# Reshaping an antibody Fv against a phage tail collar protein

The target was a bacterial phage tail collar domain-containing protein, or possibly one domain of it: MMVIDEDLEILLGAIYLFPYPFVPKKWLICDGRSLPTAQYEPLFSLLGNTYGGDGKTTFALPNLIGAEPHPNMKYCIAYSGIFPQRP

The starting antibody Fv, numbered sequentially along each chain: VH: QVKLQQSGAEFVKAGASVKLSCKTSGYDFDLQIMHWVKQSPGQGLEWIGEIQAEYSYANYNQKFKGKATLTVDKSSSTAYMHLNSLTSEDSAVYYCTSQVGYSISWGQGTTVTVSS VL: DIELTQSPLSLPVSLGDQASISCTSSQSLLSRFGETDLHWYLQKPGQSPKLLIYTVSKRASGVPDRFSGSGSGTDFTLKISRVEAADLGIYFCSQDSYRPVTFGGGTKLEIK

Predicted complex (target, then binder):
Amino acid sequence: MMVIDEDLEILLGAIYLFPYPFVPKKWLICDGRSLPTAQYEPLFSLLGNTYGGDGKTTFALPNLIGAEPHPNMKYCIAYSGIFPQRP
Amino acid sequence: QVKLQQSGAEFVKAGASVKLSCKTSGYDFDLQIMHWVKQSPGQGLEWIGEIQAEYSYANYNQKFKGKATLTVDKSSSTAYMHLNSLTSEDSAVYYCTSQVGYSISWGQGTTVTVSS
Amino acid sequence: DIELTQSPLSLPVSLGDQASISCTSSQSLLSRFGETDLHWYLQKPGQSPKLLIYTVSKRASGVPDRFSGSGSGTDFTLKISRVEAADLGIYFCSQDSYRPVTFGGGTKLEIK
């Protein structure tokens, strides 16, 4: 009795909690760091400068450092993925 | 854009080791994923491996495990590749690349020539 | 390992011609991110490869719009609408969706 699993899809800008000693491909730690807009254009289109940056050449990630339930875990945001549908 | 400056050409004897360097500038080194690529004379490109600079986490092409070791030095924004037990088959141009998001930049290459 | 097969191996052209280069993957490059990390590079003699197209169809910074990429799944194409002398060299496709990263064997774009 096996149900065919649907493919797991990653939404652009999704935030997951990871327990790994590395950051998976296509993810960044939510540490509030500044990113160049040109190299992360899809993520910038969703976040704008909501979490900082000048909103032209730079923008910032959410800062979730210290909110983790365990010190070895990291909140990470996907900079690639399926665009979330707006209501 | 990240700028990459690779170390100079190496002329070494078979059985020796070499450590190649790739100094980066232009962006935060911790955002970079450094890749290394081999190009043999008259042949295509082979991916050796990658290292995530922030965590010094390396992932290797199985063909190069035991041959290559990737490291980084955050204080100098430099990636390194150590090649051991060199043979004539290791004579090639070795490139480093930096990946930041959707941007990929290549260094100028380092020629390694292994003599018997 | 995912194999990338390029065709043709050599593509002689006259300046001003349209050129088309194929890259076929041994398996689908579609990922759970909804993206395909299929890239195109140009390597001129004595130089390192330079990124032209990333994620199938997006032009890298400074790349003229006469370069276009298309395809999905396993079949991908690079087109040059009007070949210029600066476009001559060896073109490689590369996939970065799965490890190990792999490269096509190359296509030499050269004058007839």
């Amino acid at each position: 009795m096996m149900v065919i699993d649907e493919d797991l899809e990653i939404l652009l800008g999704a935030i997951y909690l990871f327990p790994y000693p590395f950051v998976p491909k296509k993810w960044l730690i939510c540490d509030g760091r500044s990113l160049p807009t040109a190299q992360y254009e899809p993520l910038f289109s969703l976040l704008g400068n909501t979490y900082g940056g000048d909103g032209k050449t730079t923008f910032a990630l959410p800062n979730l450092i210290g909110a983790e339930p365990h010190p070895n875990m990291k909140y990470c945001i996907a900079y690639s993925g399926i665009f979330p549908q707006r209501p | 854009q990240v700028k990459l400056q690779q170390s100079g050409a190496e002329f070494v004897k078979a059985g020796a080791s070499v450590k190649l360097s790739c100094k980066t500038s232009g962006y935060d080194f911790d955002l970079q994923i450094m890749h290394w690529v081999k190009q043999s004379p008259g042949q295509g490109l082979e991916w050796i491996g990658e290292i995530q600079a922030e965590y010094s986490y390396a992932n290797y092409n199985q063909k190069f495990k035991g041959k290559a070791t990737l490291t980084v030095d955050k204080s100098s924004s430099t990636a390194y590749m150590h090649l051991n037990s060199l043979t004539s088959e290791d004579s090639a141009v070795y490139y480093c690349t930096s990946q930041v998001g959707y941007s990929i930049s290549w260094g100028q290459g380092t020629t390694v020539t292994v003599s018997s | 390992d995912i194999e990338l097969t390029q065709s043709p191996l050599s593509l002689p052209v006259s300046l001003g011609d349209q050129a088309s280069i194929s890259c076929t993957s041994s398996q689908s490059l579609l990922s759970r991110f909804g993206e395909t990390d299929l890239h195109w590079y140009l390597q001129k003699p004595g130089q390192s490869p330079k990124l032209l197209i990333y994620t199938v169809s997006k032009r890298a910074s400074g790349v003229p719009d006469r370069f276009s990429g298309s395809g999905s799944g396993t079949d991908f194409t690079l087109k040059i609408s009007r070949v210029e002398a600066a476009d001559l060299g060896i073109y490689f496709c590369s996939q970065d969706s799965y490890r190990p990263v792999t490269f096509g064997g190359g296509t030499k774009l050269e004058i007839k």

All structures and binding effects described here were computed from models of the complex, not measured.

## Round 1: heavy-chain E54R

The binder was modified through heavy-chain E54R, in CDR-H2, and its predicted affinity held steady. The glutamate had formed a salt bridge with target R33 while lying close to the like charge of target D31. Arginine reversed the arrangement, pairing with D31 but sitting near R33, and heavy-chain D28 picked up a salt bridge to R33.

With opposite charges side by side on the target, either residue met both attraction and repulsion, which may explain the draw. The starting design remained the incumbent.

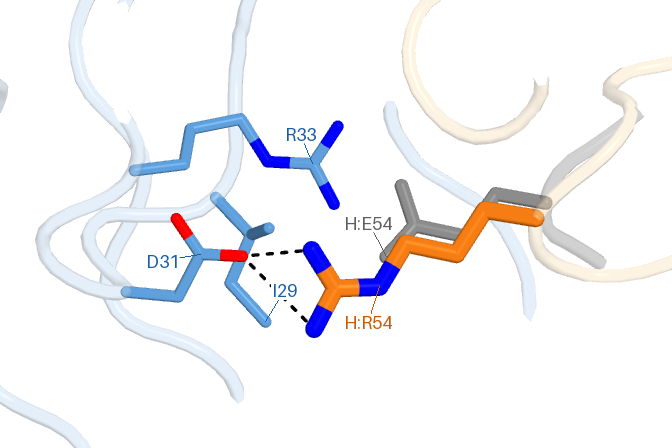
Heavy-chain E54R near target I29, D31 and R33, with the old side chain in gray, the new one in orange and target residues in blue. Throughout, dashed lines are the polar contacts of just the one model drawn; the text follows the consensus of the predictions, so the two can differ.

## Round 2: light-chain F33Y

The light-chain F33Y variant was expected to bind about as well as the incumbent. This CDR-L1 phenylalanine nestled among target I10, K26, W27, S80 and G81. Tyrosine kept those contacts and added a hydrogen bond to W27.

A hydroxyl gives up bonds to water when it enters an interface, so a new hydrogen bond can bring little net benefit, as seemed to happen here. Phenylalanine stayed.

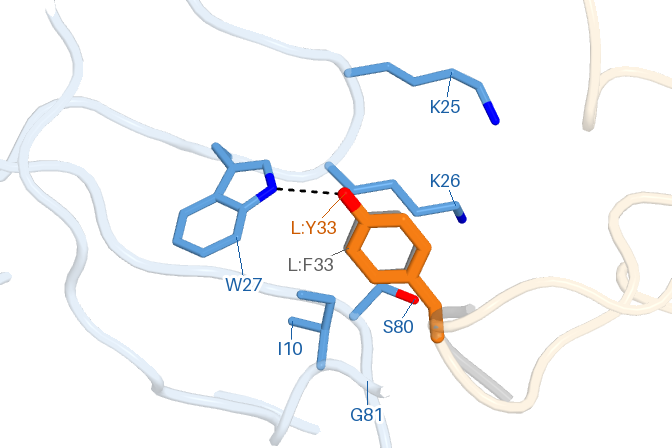
Light-chain F33Y among target I10, K25, K26, W27, S80 and G81.

## Round 3: heavy-chain Y27L

Predicted binding under heavy-chain Y27L was improved. In CDR-H1, the tyrosine had rested against P36, on a target strand. Leucine reached both P36 and Q39, in the nearby helix, although heavy-chain Y55 lost contact with target I29 and heavy-chain S103 with Q39.

A compact, branched side chain may have fitted between the proline and the glutamine better than a flat ring. This variant became the incumbent.

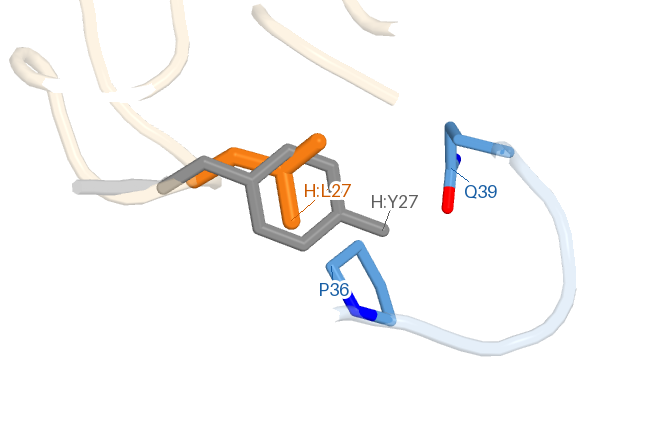
Heavy-chain Y27L beside target P36 and Q39.

## Round 4: light-chain L30N

With light-chain L30N, the modelled affinity stayed about level. Neither the leucine nor the asparagine at this CDR-L1 position made lasting contact with the target, so trading a hydrophobic side chain for a polar one probably had little to act on. The swap was not kept.

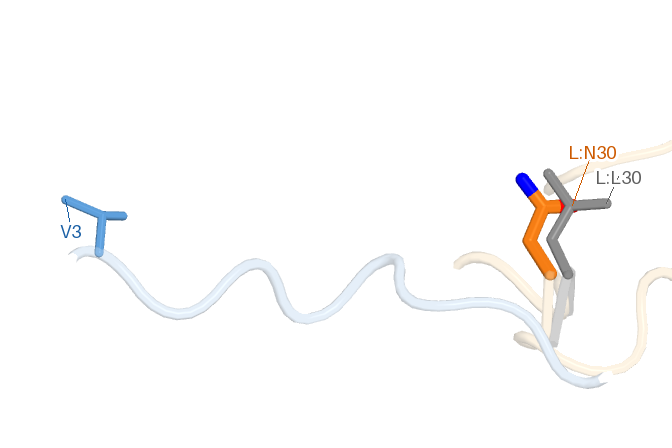
Light-chain L30N, shown with target V3.

## Round 5: heavy-chain L27F

The heavy-chain L27F variant was predicted to bind less tightly than the incumbent. Leucine had lain against both target P36 and Q39, whereas phenylalanine touched only Q39.

Both aromatic residues at this position had now trailed leucine, suggesting that shape mattered more than hydrophobic bulk. Losing P36 could not be the whole explanation, since the original tyrosine had reached it. Leucine was retained.

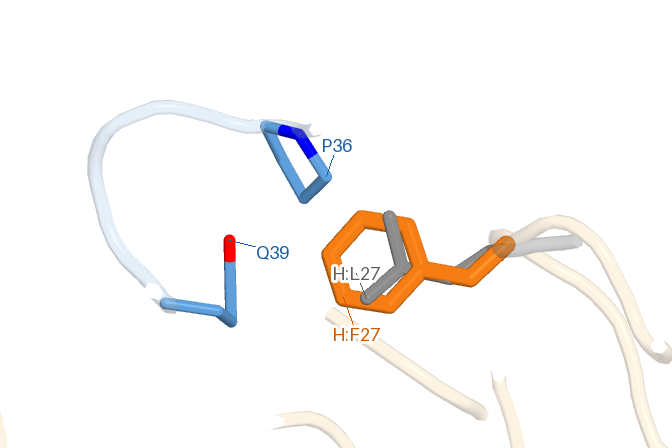
Heavy-chain L27F beside target P36 and Q39.

## Round 6: light-chain F33W

Under light-chain F33W, computed binding was impaired. Tryptophan held on to target I10 but lost the contacts that phenylalanine had made with K26, W27, S80 and G81. Next door, light-chain R32 lost its backbone-to-backbone hydrogen bond with I10.

The site had accepted both phenylalanine and tyrosine, so the fused rings were probably too broad to settle into it and may have displaced the loop. The incumbent stood.

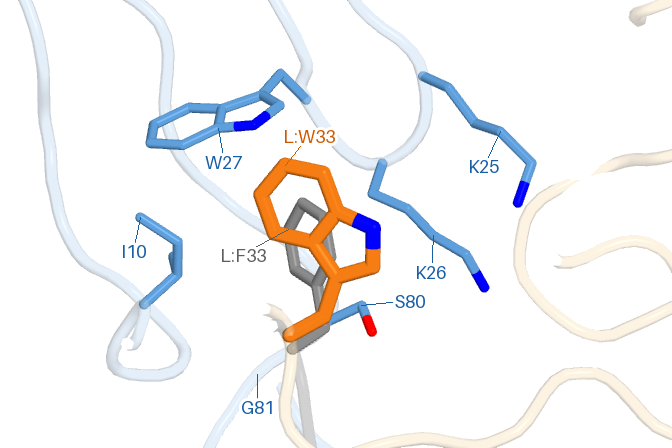
Light-chain F33W among target I10, K25, K26, W27, S80 and G81.

## Round 7: heavy-chain G101Q and light-chain E35S

Heavy-chain G101Q and light-chain E35S were introduced together, and the predicted affinity fell sharply. In CDR-H3, the glycine backbone had hydrogen-bonded to target Y40. Glutamine instead lay against Q39 and Y79 and bonded to the Y79 backbone. Neighboring heavy-chain Y102 lost its backbone pairing with Q39 while gaining a hydrogen bond to K26, and heavy-chain L27 slipped off P36.

In CDR-L1, the glutamate had made a salt bridge with target K26 and a hydrogen bond with S80. The short, neutral serine only grazed them. Crowding at the glycine position and loss of the charge pair were both plausible causes, but this round could not separate them. Neither swap was kept.

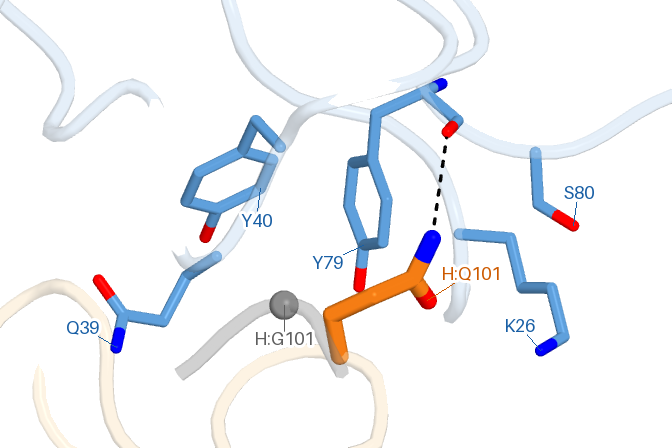
Heavy-chain G101Q with target K26, Q39, Y40, Y79 and S80.

## Round 8: heavy-chain L31V and Y57Q

The variant carrying heavy-chain L31V and Y57Q was expected to bind far less tightly than the incumbent. The CDR-H1 leucine had pressed against target L35, but the shorter valine merely brushed S34, L35 and Y40. In CDR-H2, the tyrosine ring had leaned on target F22, which glutamine scarcely reached.

Heavy-chain Y55 traded target K74 for I29, and heavy-chain S103 regained Q39. The loss probably came from thinner coverage of the target's hydrophobic surface, though each swap's share was unknown. Both were discarded.

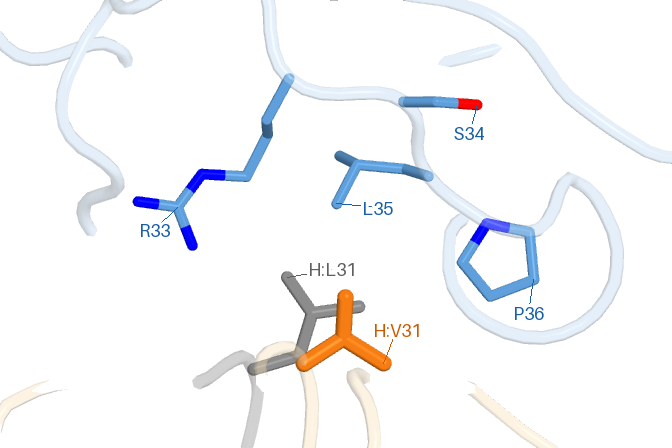
Heavy-chain L31V near target R33, S34, L35 and P36.

## Round 9: heavy-chain D30S

Modelled binding under heavy-chain D30S was preserved. The CDR-H1 aspartate had made only glancing contact with target R33, and serine formed a hydrogen bond to it. Meanwhile, heavy-chain E54 lost both its salt bridge with R33 and its unfavorable approach to target D31.

As in the previous round, heavy-chain Y55 shifted from K74 to I29 and heavy-chain S103 met Q39. The gains and losses appeared to balance, and aspartate stayed.

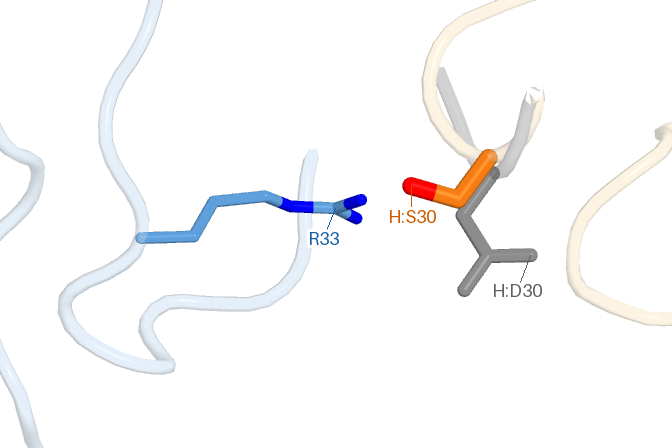
Heavy-chain D30S beside target R33.

## Round 10: heavy-chain Y55V and Y57W

CDR-H2 was modified through heavy-chain Y55V and Y57W, and the predicted affinity rose. Y55 had contacted target V23 and K74, while valine only skimmed P21, F22 and I29. At position 57, tryptophan extended the tyrosine's contact with F22 to include P21. Heavy-chain Q52 also settled against V23, and light-chain R99 no longer sat close to the like charge of target K25.

A broad indole ring is well suited to covering adjacent proline and phenylalanine residues, and the smaller valine may have made room for it. Neither swap was tested alone, so the credit belonged to the pair, which entered the new incumbent.

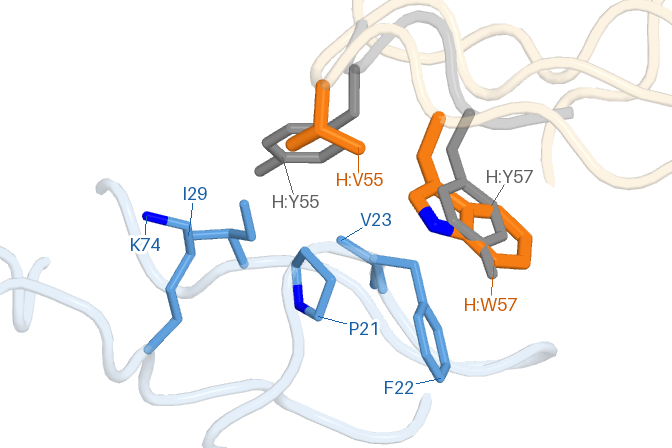
Heavy-chain Y55V and Y57W with target P21, F22, V23, I29 and K74.

## Round 11: heavy-chain V55L

The heavy-chain V55L variant was predicted to match the incumbent. Leucine's extra reach replaced valine's faint contacts with firmer ones to target F22 and K74. That these brought no clear benefit suggested that position 55 carried little of the interface in this design. Valine remained.

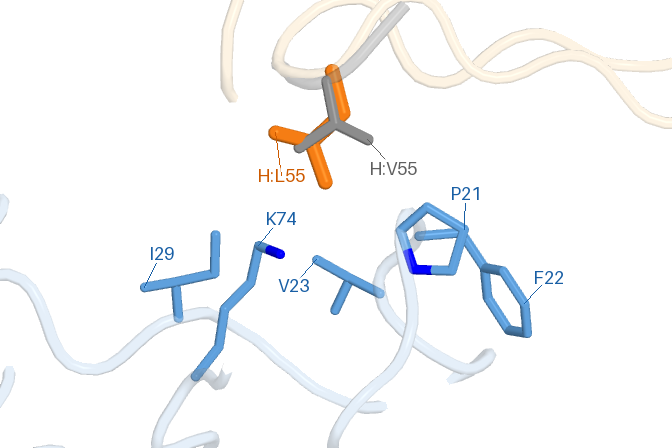
Heavy-chain V55L near target P21, F22, V23, I29 and K74.

## Round 12: light-chain F33Y

When light-chain F33Y was tried on the updated incumbent, computed binding was essentially unchanged. Tyrosine kept the contacts with target I10, K26, S80 and G81. It hydrogen-bonded to W27, in place of phenylalanine's nonpolar contact, and also to the K25 backbone.

As in round 2, the hydroxyl found partners without a clear payoff, suggesting that the ring did the main work. Phenylalanine was kept.

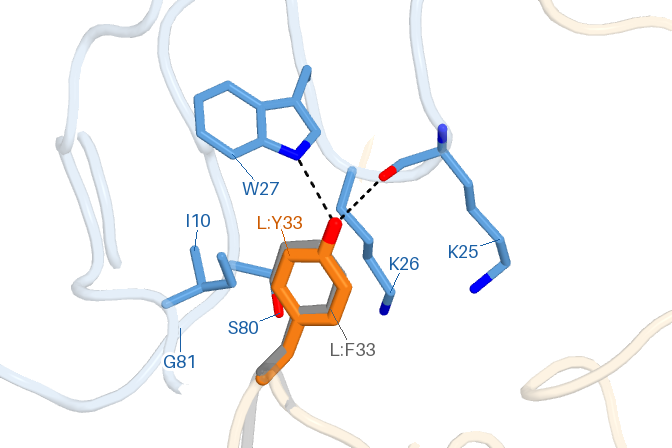
Light-chain F33Y with target I10, K25, K26, W27, S80 and G81.

## Round 13: heavy-chain L27I and W57D

The binder received heavy-chain L27I and W57D, and its modelled affinity dropped. Isoleucine, which branches closer to the backbone than leucine, kept target Q39 but lost P36. Aspartate still touched F22 but gave up tryptophan's contact with P21. Light-chain R99 also returned to the vicinity of the like-charged target K25.

A small, charged residue is a poor cover for a hydrophobic patch, and the isoleucine's contacts resembled those of phenylalanine in round 5. Either swap could have contributed, and neither was carried forward.

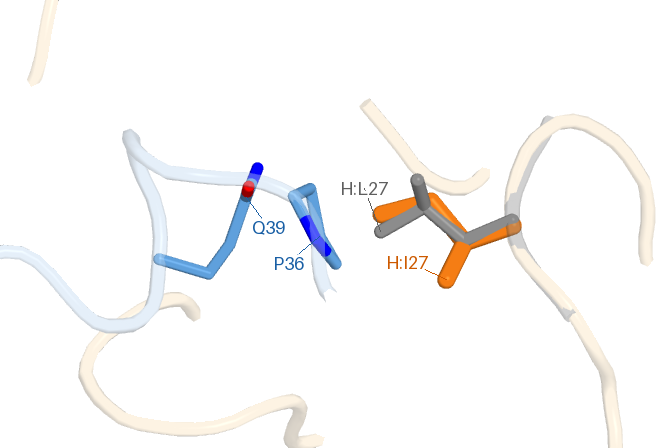
Heavy-chain L27I beside target P36 and Q39.

## Round 14: heavy-chain V55L and light-chain S97G

Combining heavy-chain V55L with light-chain S97G gave a variant expected to bind about as tightly as the incumbent. Leucine again reached target F22 and K74, where valine had made only light contacts. In CDR-L3, serine and glycine alike stayed at the fringe of target K25. Light-chain F33 gained a backbone-to-backbone hydrogen bond with target I82.

Since V55L alone had been neutral, the serine side chain seemed to contribute little. The incumbent was unchanged.

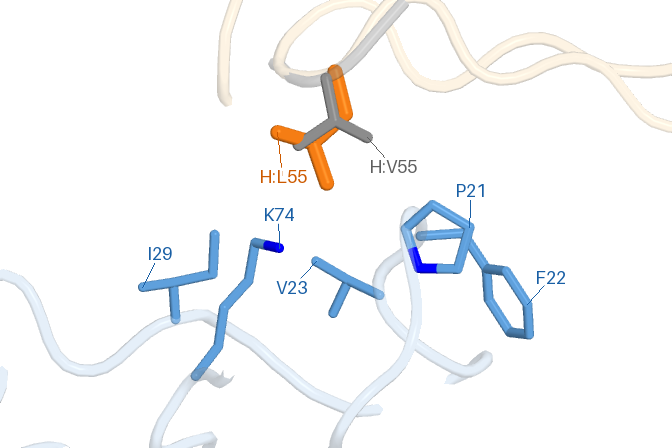
Heavy-chain V55L with target P21, F22, V23, I29 and K74.

## Round 15: heavy-chain E54R

On the current incumbent, heavy-chain E54R improved predicted binding. As in round 1, arginine exchanged the glutamate's salt bridge with target R33 for one with D31, trading a like-charge approach to D31 for one to R33. Heavy-chain D28 again paired with R33. This time, the arginine also lay along target I29, and heavy-chain D30 closed in to form its own salt bridge with R33.

These additions may explain why a previously neutral swap now helped. The binder had since acquired heavy-chain L27, V55 and W57, and the smaller neighbor at position 55 perhaps opened the way to I29. A swap's value can depend on its surroundings. This variant became the incumbent.

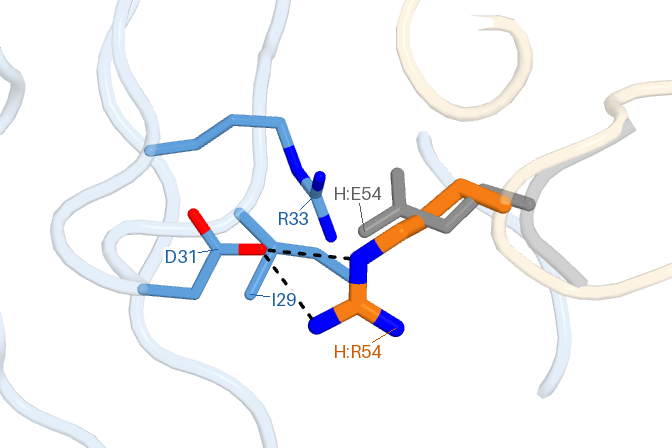
Heavy-chain E54R with target I29, D31 and R33.

## Round 16: heavy-chain D28N

Heavy-chain D28N weakened the predicted affinity. The CDR-H1 aspartate had lain against target R33 in a salt bridge, whereas asparagine made no stable target contact. Heavy-chain D30 also lost its salt bridge and close fit with R33, bonding to it through the backbone instead. Light-chain R32 gained a contact with target L8.

Asparagine is nearly the same size as aspartate, so the missing charge was the likely cause. The acidic residues seemed to hold R33 jointly, and D28 was retained.

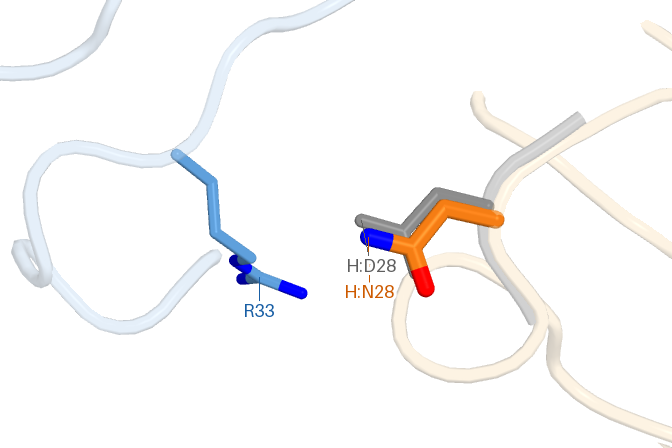
Heavy-chain D28N beside target R33.

## What the predictions favor against this target

The best design overall came from round 15 and carried heavy-chain Y27L, E54R, Y55V and Y57W, with the light chain unchanged. It was predicted, with a confidently modelled interface, to bind far better than the starting Fv.

Its sequence: VH: QVKLQQSGAEFVKAGASVKLSCKTSGLDFDLQIMHWVKQSPGQGLEWIGEIQARVSWANYNQKFKGKATLTVDKSSSTAYMHLNSLTSEDSAVYYCTSQVGYSISWGQGTTVTVSS VL: DIELTQSPLSLPVSLGDQASISCTSSQSLLSRFGETDLHWYLQKPGQSPKLLIYTVSKRASGVPDRFSGSGSGTDFTLKISRVEAADLGIYFCSQDSYRPVTFGGGTKLEIK

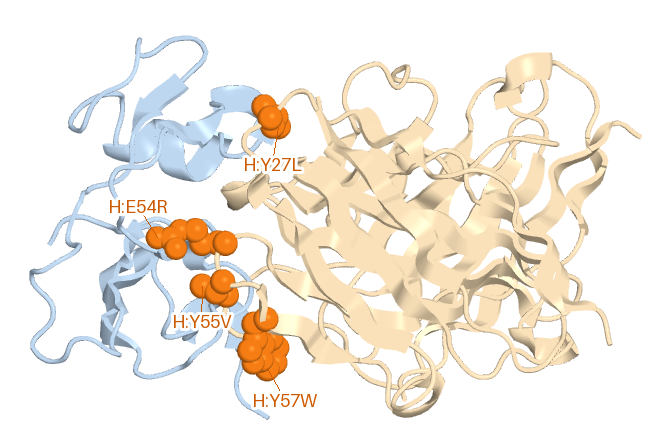
The final complex, with the target in pale blue, the binder in pale orange and the side chains that differ from the start as orange spheres.

For the target's nonpolar surfaces, the predictions favored well-matched shapes: leucine at heavy-chain 27 against P36, and phenylalanine or tyrosine at light-chain 33 among I10, K26, W27, S80 and G81. They also favored tryptophan at heavy-chain 57 over P21 and F22, with valine or leucine at 55. With those in place, they preferred arginine at heavy-chain 54 for target I29 and D31, alongside heavy-chain D28 and D30 for R33.

The best model also retained heavy-chain L31 against target L35, and heavy-chain V100 through S103 along Q39, Y40, P42, Y79 and S80. Acidic light-chain E35 and D37 met the basic patch of target K25 and K26. None of these binder residues was tested alone.

The predictions argued against an aromatic ring at heavy-chain 27, tryptophan at light-chain 33 and removing the charge at heavy-chain 28. Paired swaps gave further reason to avoid smaller polar residues at heavy-chain 57, shortening heavy-chain L31, enlarging heavy-chain G101 or neutralizing light-chain E35, though the individual costs remained unknown.